Refining a two-helix minibinder against a carboxypeptidase-like protein

The target is a carboxypeptidase-like protein from Marinilabiliaceae, and the sequence shown may be only one domain of it. The binder is a 75-residue minibinder: an N-terminal loop followed by two helices.

Target sequence: MKTFVLSIALVTFSFINTFAGTENPGEPAAVNTCISGIIIDQNTGEALTGVEVKLNGSETKTYTDFDGKFVFNQVKPGKYSVEANIISYQPIVRSVSVNPNELHALNLQLNNVGEE
Starting binder sequence: SPLPDNFDLSGQPHTLAAQRRRERRANRRMRRLRRLMRRNPDDPEIRARAQDNIDLLEAMLELLREKVAEAAAAQ

Folding the sequences together gives this model.
């Protein structure tokens, strides 16, 4: 039996980097869209794995993958805040307005406040 | 499990080289977290947050190993 982490169609970092190649043309005028992004250490540029990302307004959370990417699927249009938090870094909050048929990709750079 | 139900690594390359890089990155992060816990023996919030992050990283590594094994079997 496998881990329970498998879920319905997630948008990956390649969605951000290869924008045209990961789109699903012909989806209905989507009631649901996604918010995606990448999180890096501001000073080193290192991808930050395992950052807790909260989508305030929908009460959901996820975590960045090994390449620092996160995705919220099935997001209804509206106004949200994306909050990224990981120990030893200053938390960041970013406002996003989610519109139908738009891609919502964020670049978040976190400042390390632990071991300088 | 600490991973959310919609968490997925299916879009990431699952080569042995990619696996090794990701394991090294995660292991470095876990070592830093364990050091943070040792430096803060009297702060239960810091210790709990660090342990949660360690648990998450271990779950992600387990998933990564499963995905690499699946990709190898599918060649």
């Amino acid at each position: 039996m496998k881990t329970f982490v498998l879920s319905i169609a997630l948008v990956t970092f390649s969605f951000i980097n290869t924008f045209a190649g990961t789109e699903n043309p012909g989806e209905p005028a989507a009631v649901n869209t996604c918010i995606s992004g990448i999180i890096i250490d501001q000073n080193t540029g290192e991808a930050l794995t395992g950052v807790e990302v909260k989508l305030n307004g929908s009460e959901t959370k996820t975590y960045t993958d090994f390449d620092g990417k996160f995705v919220f699927n099935q997001v209804k249009p509206g106004k949200y805040s994306v909050e990224a938090n990981i120990i030893s870094y200053q938390p960041i909050v970013r406002s996003v307005s989610v519109n139908p048929n738009e891609l919502h990709a964020l670049n978040l750079q976190l400042n390390n406040v632990g071991e300088e | 499990s600490p991973l959310p139900d919609n968490f997925d690594l299916s879009g990431q390359p699952h080569t042995l080289a990619a696996q090794r890089r990701r394991e090294r990155r995660a292991n470095r992060r876990m070592r830093r977290l364990r050091r943070l816990m040792r430096r803060n023996p009297d702060d239960p919030e810091i210790r709990a947050r660090a342990q949660d992050n360690i648990d998450l990283l271990e779950a992600m590594l387990e998933l990564l190993r499963e995905k690499v094994a699946e990709a190898a079997a599918a060649q």

The modelled site on the target combines strand residues (Gly50, Thr62 to Asp65, Asn85) with loop residues (Glu46, Thr49, Phe66, Asp67, Ile86 to Tyr89, Glu115, Glu116). It offers two kinds of surface. Tyr63, Phe66, Ile86 and Ile87 are greasy or aromatic, while Glu46, Asp65, Asp67, Glu115 and Glu116 carry negative charge. The starting binder answers both. Its loop lays Pro4, Phe7 and Leu9 over Tyr63, Asp65 and Phe66. Helix 1 supplies arginines to the acidic residues, and helix 2 sets Leu56, Leu57, Met60, Leu61 and Leu64 against the center of the site.

Structures and outcomes here are all computed; no binding has been measured. Each candidate is compared with the working design, the best so far, and its substitutions are carried forward only if it is predicted to bind better.

1. The first candidate is P4A, in the N-terminal loop. Predicted binding is about the same, so the working design keeps Pro4. In the model, Pro4 rests against the target's Tyr63; Ala4 has no steady contact, and the binder's Gln12 also loses a hydrogen bond to Asp67. Alanine is smaller, which probably explains the lost contact with Tyr63, but the contacts don't show why the loss costs so little.

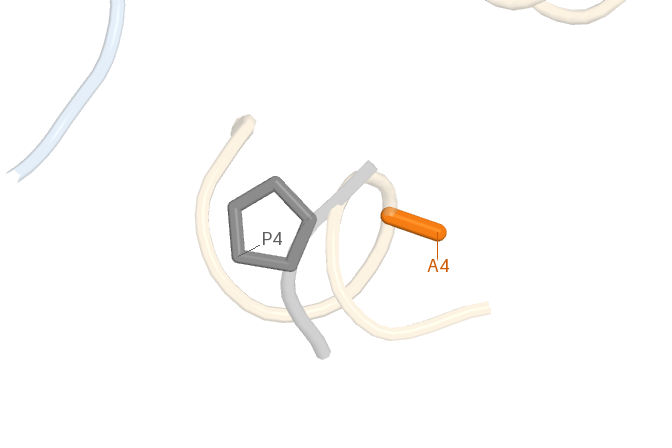
Close-up of P4A, with the old side chain in gray and the new one in orange, the old binder laid onto the new pose; no target residue (blue) is close enough to be drawn. In every panel, a dashed line is a polar contact in that particular model; the text follows the consensus of the predictions, so the two can differ.

2. L63M changes a residue on helix 2. The modelled interaction neither gains nor loses noticeably, and Leu63 stays. Neither side chain makes steady contact with the target. Leucine and methionine are also both hydrophobic and similar in size, so a neutral result is plausible.

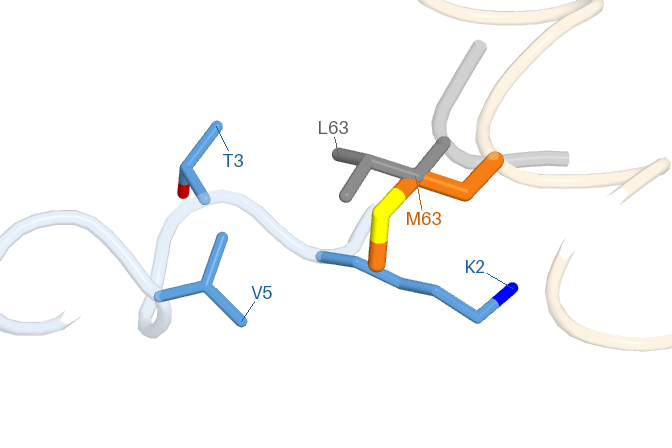
Close-up of L63M, with target residues Lys2, Thr3 and Val5.

3. Two loop substitutions come together in P2V/G11H. The pair is expected neither to help nor to hurt, and it is not carried forward. None of the residues involved, old or new, holds a steady contact with the target. Elsewhere, the binder's Arg32 gains a salt bridge with Glu115, yet the prediction doesn't move. That bridge may simply add little.

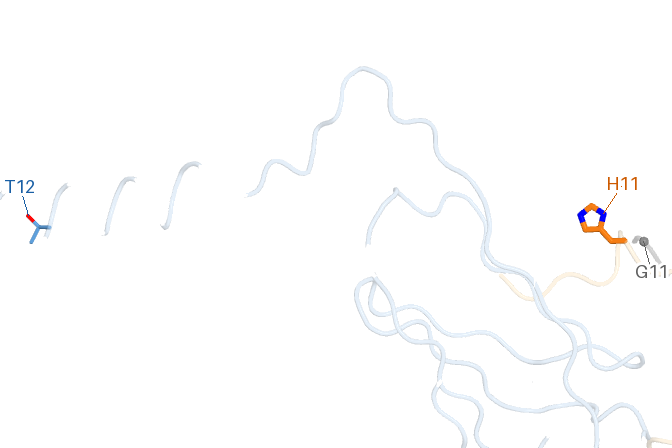
Close-up of G11H, with target residue Thr12.

4. M30I sits on helix 1. Predicted binding holds level, and the working design retains Met30. Position 30 has no steady contact before or after, so one hydrophobic side chain replaces another away from the interface. The binder's Arg25 picks up a salt bridge with Asp67, but this brings no clear predicted gain.

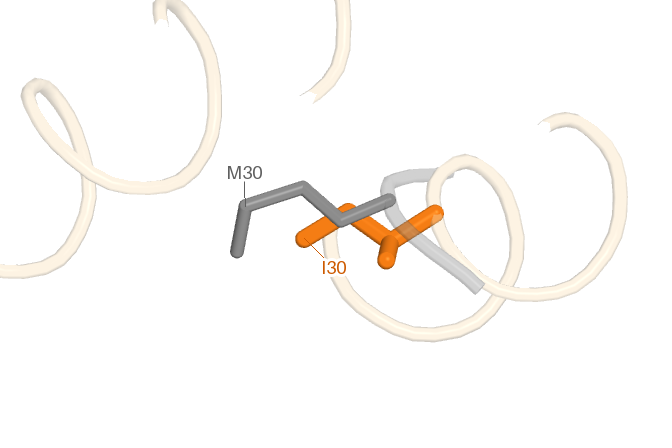
Close-up of M30I; no target residue is close enough to be drawn.

5. R39S/E66K joins a change on helix 1 to one on helix 2. The complex is predicted to be about as stable as before, and neither substitution is kept. Arg39 forms a salt bridge with the target's Glu115, which the uncharged Ser39 cannot do. Position 66 lacks steady contact with either residue. The bridge may be worth little, but with two changes made at once, a small loss at one position could be hidden by the other.

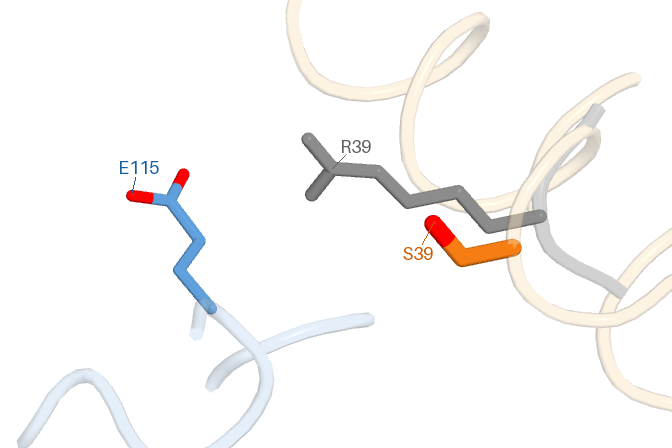
Close-up of R39S, with target residue Glu115.

6. L56F enlarges a side chain on helix 2, near the middle of the site. The modelled interaction is essentially unchanged, so Leu56 remains. Both Leu56 and Phe56 lie against Gly50 and Tyr63. A likely reason for the tie is that either hydrophobic side chain can cover this patch.

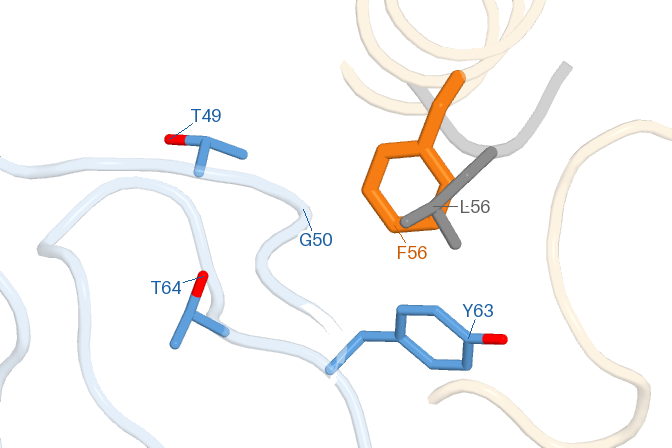
Close-up of L56F, with target residues Thr49, Gly50, Tyr63 and Thr64.

7. L56H puts a polar ring at the same helix 2 position. Predicted binding is weaker, and the substitution is dropped. His56 still touches Tyr63 but no longer Gly50. Elsewhere, Gln12 loses its hydrogen bond to Asp67 and Asn53 its contact with Ile86, while Arg25 gains a salt bridge with Asp67. Histidine's polarity probably suits this patch less well than leucine's greasy surface, and the new salt bridge does not make up the difference.

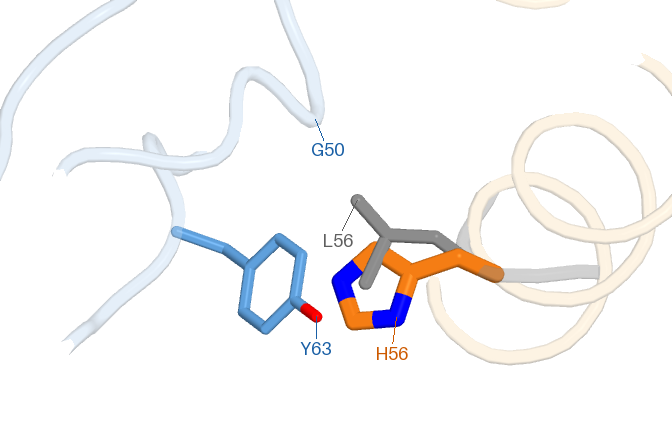
Close-up of L56H, with target residues Gly50 and Tyr63.

8. L3I/D5S alters two residues in the N-terminal loop. Together they are predicted to leave the complex about as stable as it was, and the working design does not change. Neither position has steady contact with the target in either version, which fits the flat result. Removing the negative charge of Asp5 brings no visible benefit.

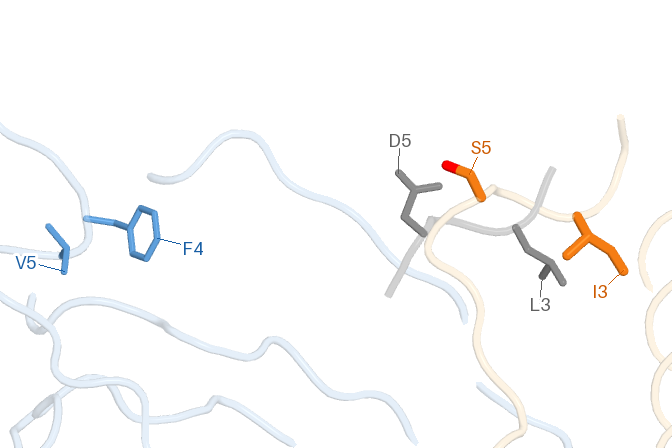
Close-up of L3I and D5S, with target residues Phe4 and Val5.

9. F7M replaces an aromatic loop residue with a flexible hydrophobic one. No clear change in binding is predicted, and Phe7 stays. Phe7 lies against Tyr63 and Asp65, whereas Met7 keeps only Tyr63. Methionine is still hydrophobic, and holding on to Tyr63 may be enough to preserve most of what this position contributes.

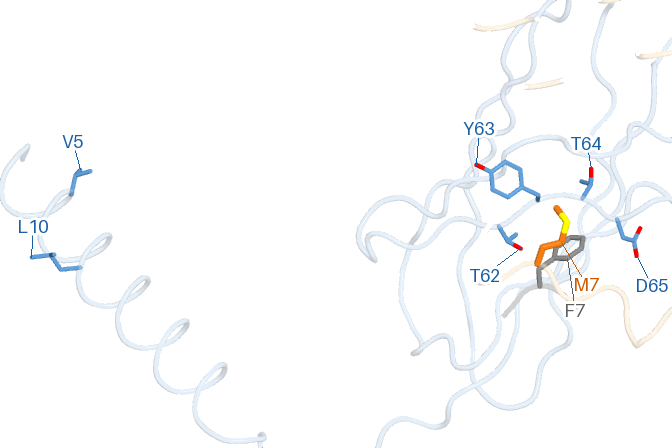
Close-up of F7M, with target residues including Thr62, Tyr63, Thr64 and Asp65.

10. N6G/L63V pairs a loop substitution with one on helix 2. Predicted binding is stronger, and both changes enter the working design. The direct contacts explain little: residue 6 only grazes Thr62 before and after, and residue 63 has no steady contact either way. The gains appear in the neighboring loop, where Phe7 now reaches Thr64 and Leu9 reaches Asp65. Glycine's flexibility may let the loop settle more closely, but the two substitutions were not separated, so neither can be given the credit.

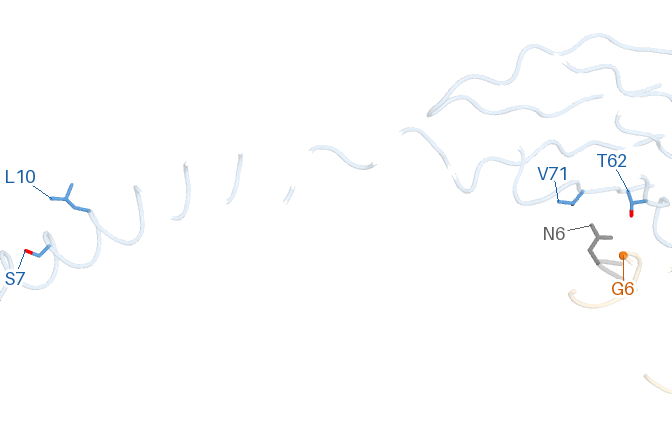
Close-up of N6G, with target residues including Thr62 and Val71.

11. R35N/M60I combines a helix 1 change with one on helix 2. The pair is predicted to destabilize the complex, and the working design stands. Residue 35 has no steady contact in either version. Met60 spans Thr49, Asp65 and Phe66, while Ile60 keeps only Phe66. Phe7 loses Thr64, Leu9 loses Phe66 and Arg22 loses its salt bridge with Asp67, despite a new hydrogen bond from Gly6's backbone to Thr62. Isoleucine's shorter reach may be part of the cause, though the pairing leaves that open.

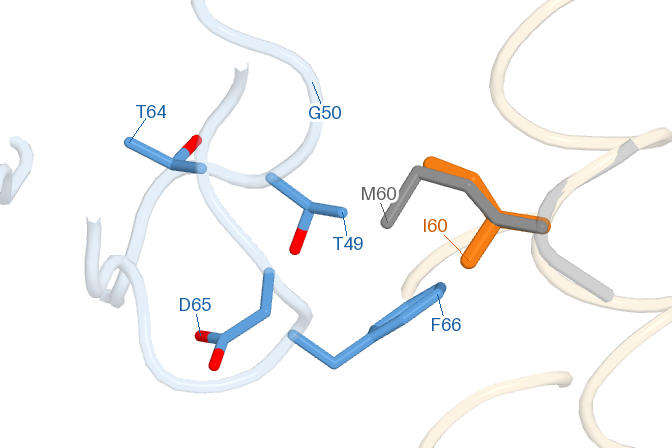
Close-up of M60I, with target residues Thr49, Gly50, Thr64, Asp65 and Phe66.

12. R35K is a like-for-like change of charge on helix 1. The modelled interaction stays at the same level, and Arg35 is retained. Neither the arginine nor the lysine makes steady contact with the target here. With the positive charge preserved as well, there is little reason to expect a shift.

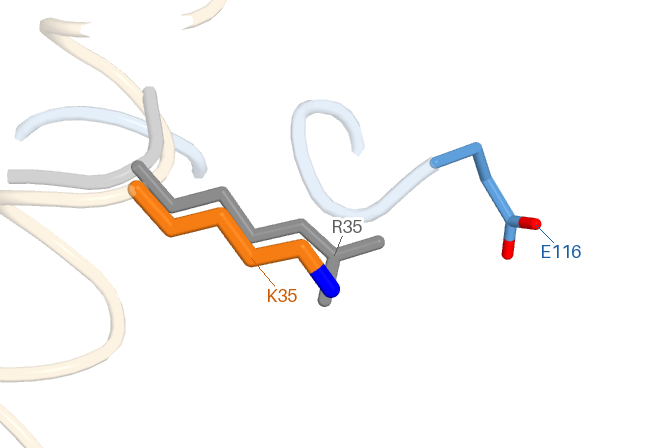
Close-up of R35K, with target residue Glu116.

13. P4Q returns to the loop position that faces Tyr63. The substitution is expected to hurt binding badly, and it is rejected. Gln4 makes no steady contact where Pro4 rested against Tyr63, and Leu9 loses Asp65. Glutamine is polar and flexible, a probable mismatch for this aromatic neighbor. Still, Ala4 lost the same Tyr63 contact in the starting design at little predicted cost, so that loss alone cannot account for the size of the drop.

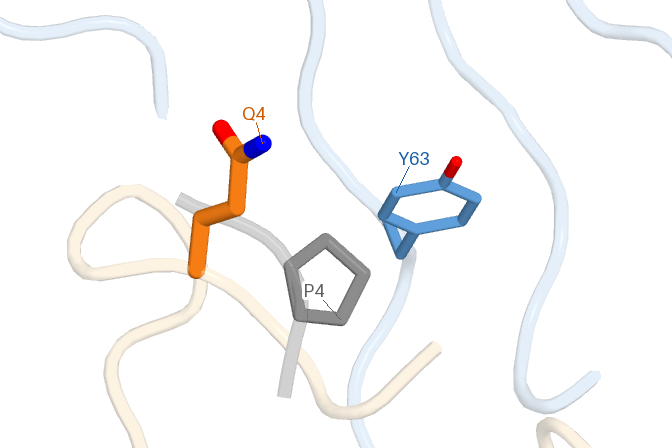
Close-up of P4Q, with target residue Tyr63.

14. L9E/R25L swaps a hydrophobic loop residue for an acid and a helix 1 arginine for leucine. Predicted binding is far weaker, and neither change is kept. Leu9 lies against Asp65 and Phe66; Glu9 holds neither. Arg25 bridges to Glu46 and hydrogen-bonds to the backbone of Phe66, while Leu25 only grazes Glu46. Pro4 and Phe7 also lose Tyr63. Negative charge beside Asp65 and the loss of a positive charge near Glu46 are both plausible causes, and the pair cannot tell them apart.

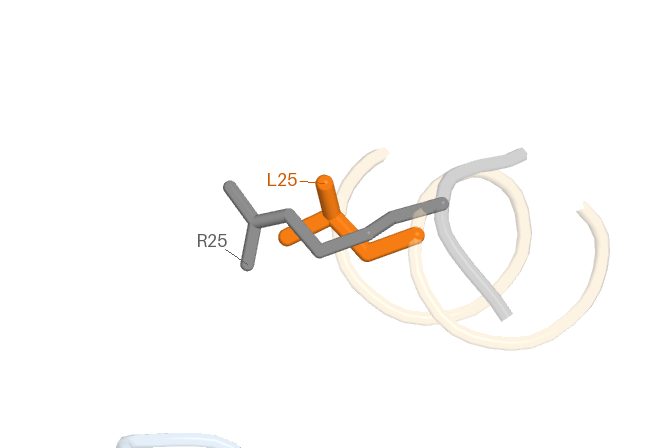
Close-up of R25L, the old binder laid onto the new pose; no target residue is close enough to be drawn.

15. P4V/R28K changes the loop and helix 1 together. The modelled interaction becomes much weaker, and the working design is left as it was. Val4 has no steady contact in place of Pro4's hold on Tyr63. Lys28 keeps the salt bridge with Glu46, as its positive charge would allow. Phe7 loses Tyr63, Leu9 loses Asp65, and Asn53 loses a hydrogen bond to the backbone of Gly50. The losses around the loop make residue 4 the likelier source, but this remains an inference.

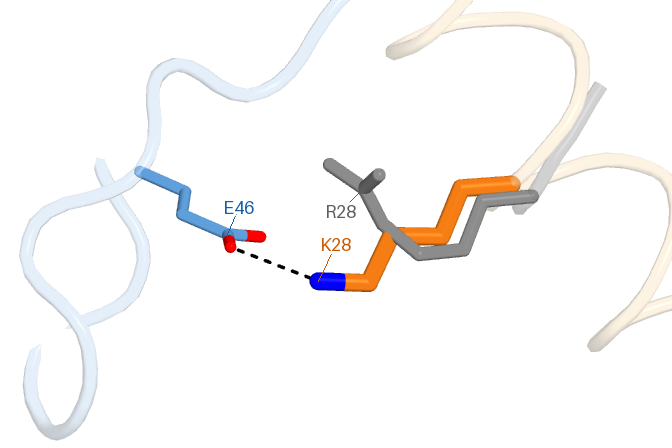
Close-up of R28K, with target residue Glu46.

16. R22Y replaces a charged helix 1 residue with an aromatic one. It is predicted to stabilize the complex by a large margin, and Tyr22 joins the working design. Arg22 lies against Phe66 and forms a salt bridge with Asp67. Tyr22 stays on Phe66, also touches Asp67, and hydrogen-bonds to it. Tyrosine probably suits this spot because it offers an aromatic surface to Phe66 and a polar group to Asp67. This substitution was made alone, so the predicted gain belongs to it.

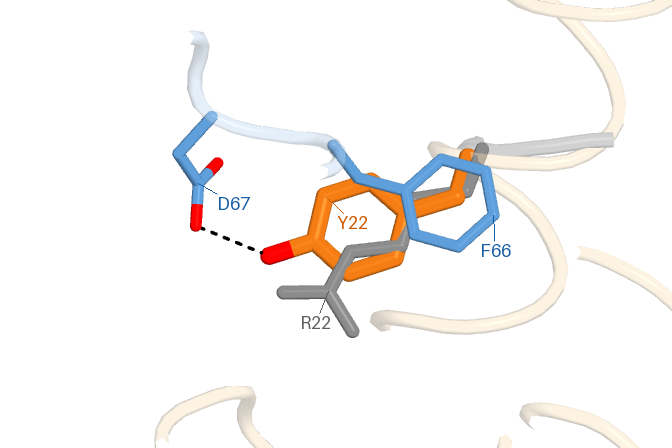
Close-up of R22Y, with target residues Phe66 and Asp67.

17. A26W/L56A enlarges a side chain on helix 1 and trims one on helix 2. The pair is predicted to destabilize the complex severely, and it is discarded. Ala26 lightly touches Phe66, and Leu56 covers Gly50 and Tyr63. For the variant, the model gives no placement reliable enough to read contacts from. Tryptophan's bulk may crowd the interface, and alanine may leave a gap, but the two effects cannot be separated.

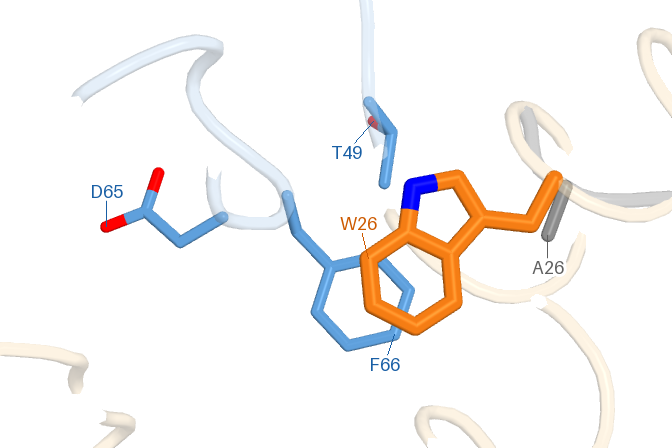
Close-up of A26W, the variant laid onto the earlier design's pose, with target residues Thr49, Asp65 and Phe66.

18. A50N adds a polar side chain on helix 2. Predicted binding is weaker, and Ala50 stays. Both residues touch Ile87 only lightly, so the visible differences lie elsewhere: Arg29, Arg39 and Arg49 lose hydrogen bonds to Ile87's backbone, Glu116's backbone and Asn85, while Asn53 gains one to Gly50's backbone. The larger, polar asparagine may fit poorly beside Ile87 and disturb its surroundings.

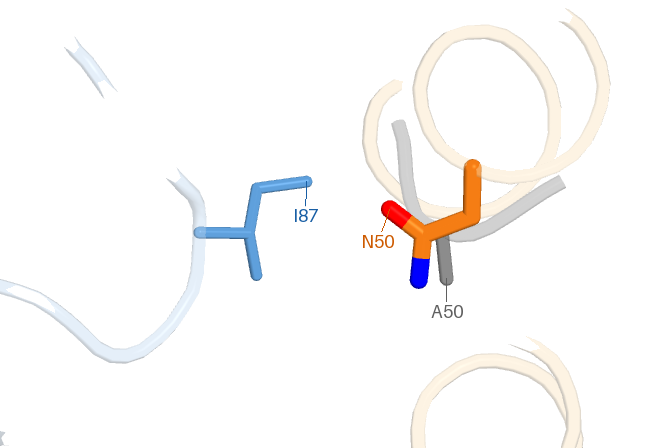
Close-up of A50N, with target residue Ile87.

19. R39E reverses a charge on helix 1. Predicted binding is about the same, and the working design keeps Arg39. Arg39 hydrogen-bonds to the backbone of Glu116, a contact that Glu39 lacks. Acid facing acid would normally be unfavorable, but Glu39 makes no steady contact, so the penalty may be small at this edge of the site.

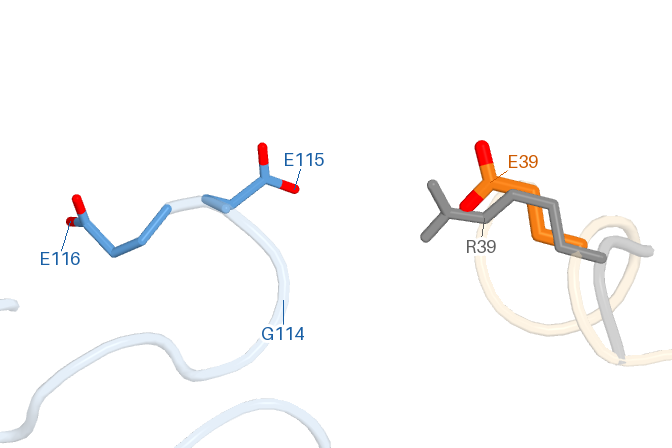
Close-up of R39E, with target residues Gly114, Glu115 and Glu116.

The best design overall therefore carries N6G, R22Y and L63V, and its predicted binding is much stronger than that of the starting binder.

Final binder sequence: SPLPDGFDLSGQPHTLAAQRRYERRANRRMRRLRRLMRRNPDDPEIRARAQDNIDLLEAMLEVLREKVAEAAAAQ

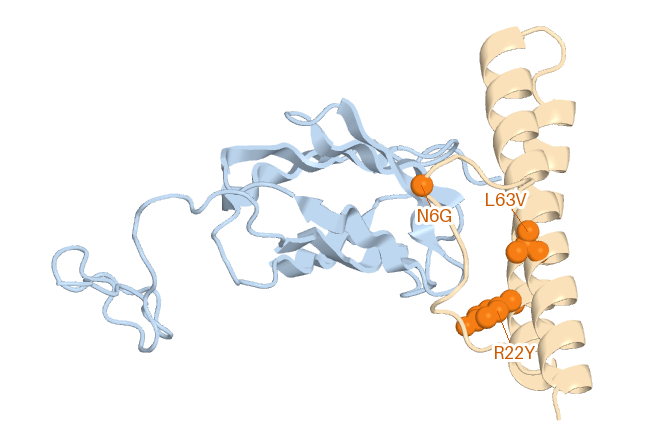
The whole final complex, with the target in pale blue, the binder in pale orange and the side chains that differ from the start as orange spheres.

What this target wants from a binder

The predictions favor a hydrophobic core with polar and positively charged residues around it. On helix 2, position 56 should be hydrophobic to cover Gly50 and Tyr63: leucine and phenylalanine are equivalent, histidine is worse, and alanine appeared only in a failing pair. Met60 reaches Thr49, Asp65 and Phe66, and isoleucine looks less suitable, though it was tried only alongside R35N. Ala50 is best left small, since asparagine is predicted to weaken binding.

In the loop, position 7 accepts phenylalanine or methionine. Leu9 belongs against Phe66, and an acid there is a poor bet beside Asp65, although that test also removed Arg25. Proline is the safest choice at position 4. Alanine was tolerated in the starting design, glutamine was strongly unfavorable later, and valine failed in a pair.

On helix 1, the clearest lesson is tyrosine at position 22, which combines aromatic contact with Phe66 and a hydrogen bond to Asp67. Arg25, Arg28 and Arg32 place positive charge near Glu46 and Asp67 in the final model. Arg25 is worth keeping, though its own contribution was never isolated. The edge near Glu115 and Glu116 is more forgiving, because position 39 tolerates glutamate, and serine too when paired with E66K.

What to avoid, then, is polarity in the hydrophobic center, negative charge beside the target's acids, and bulk at position 26, where tryptophan failed in a pair. Nor should every new contact be counted as a gain: several added salt bridges came with no predicted improvement.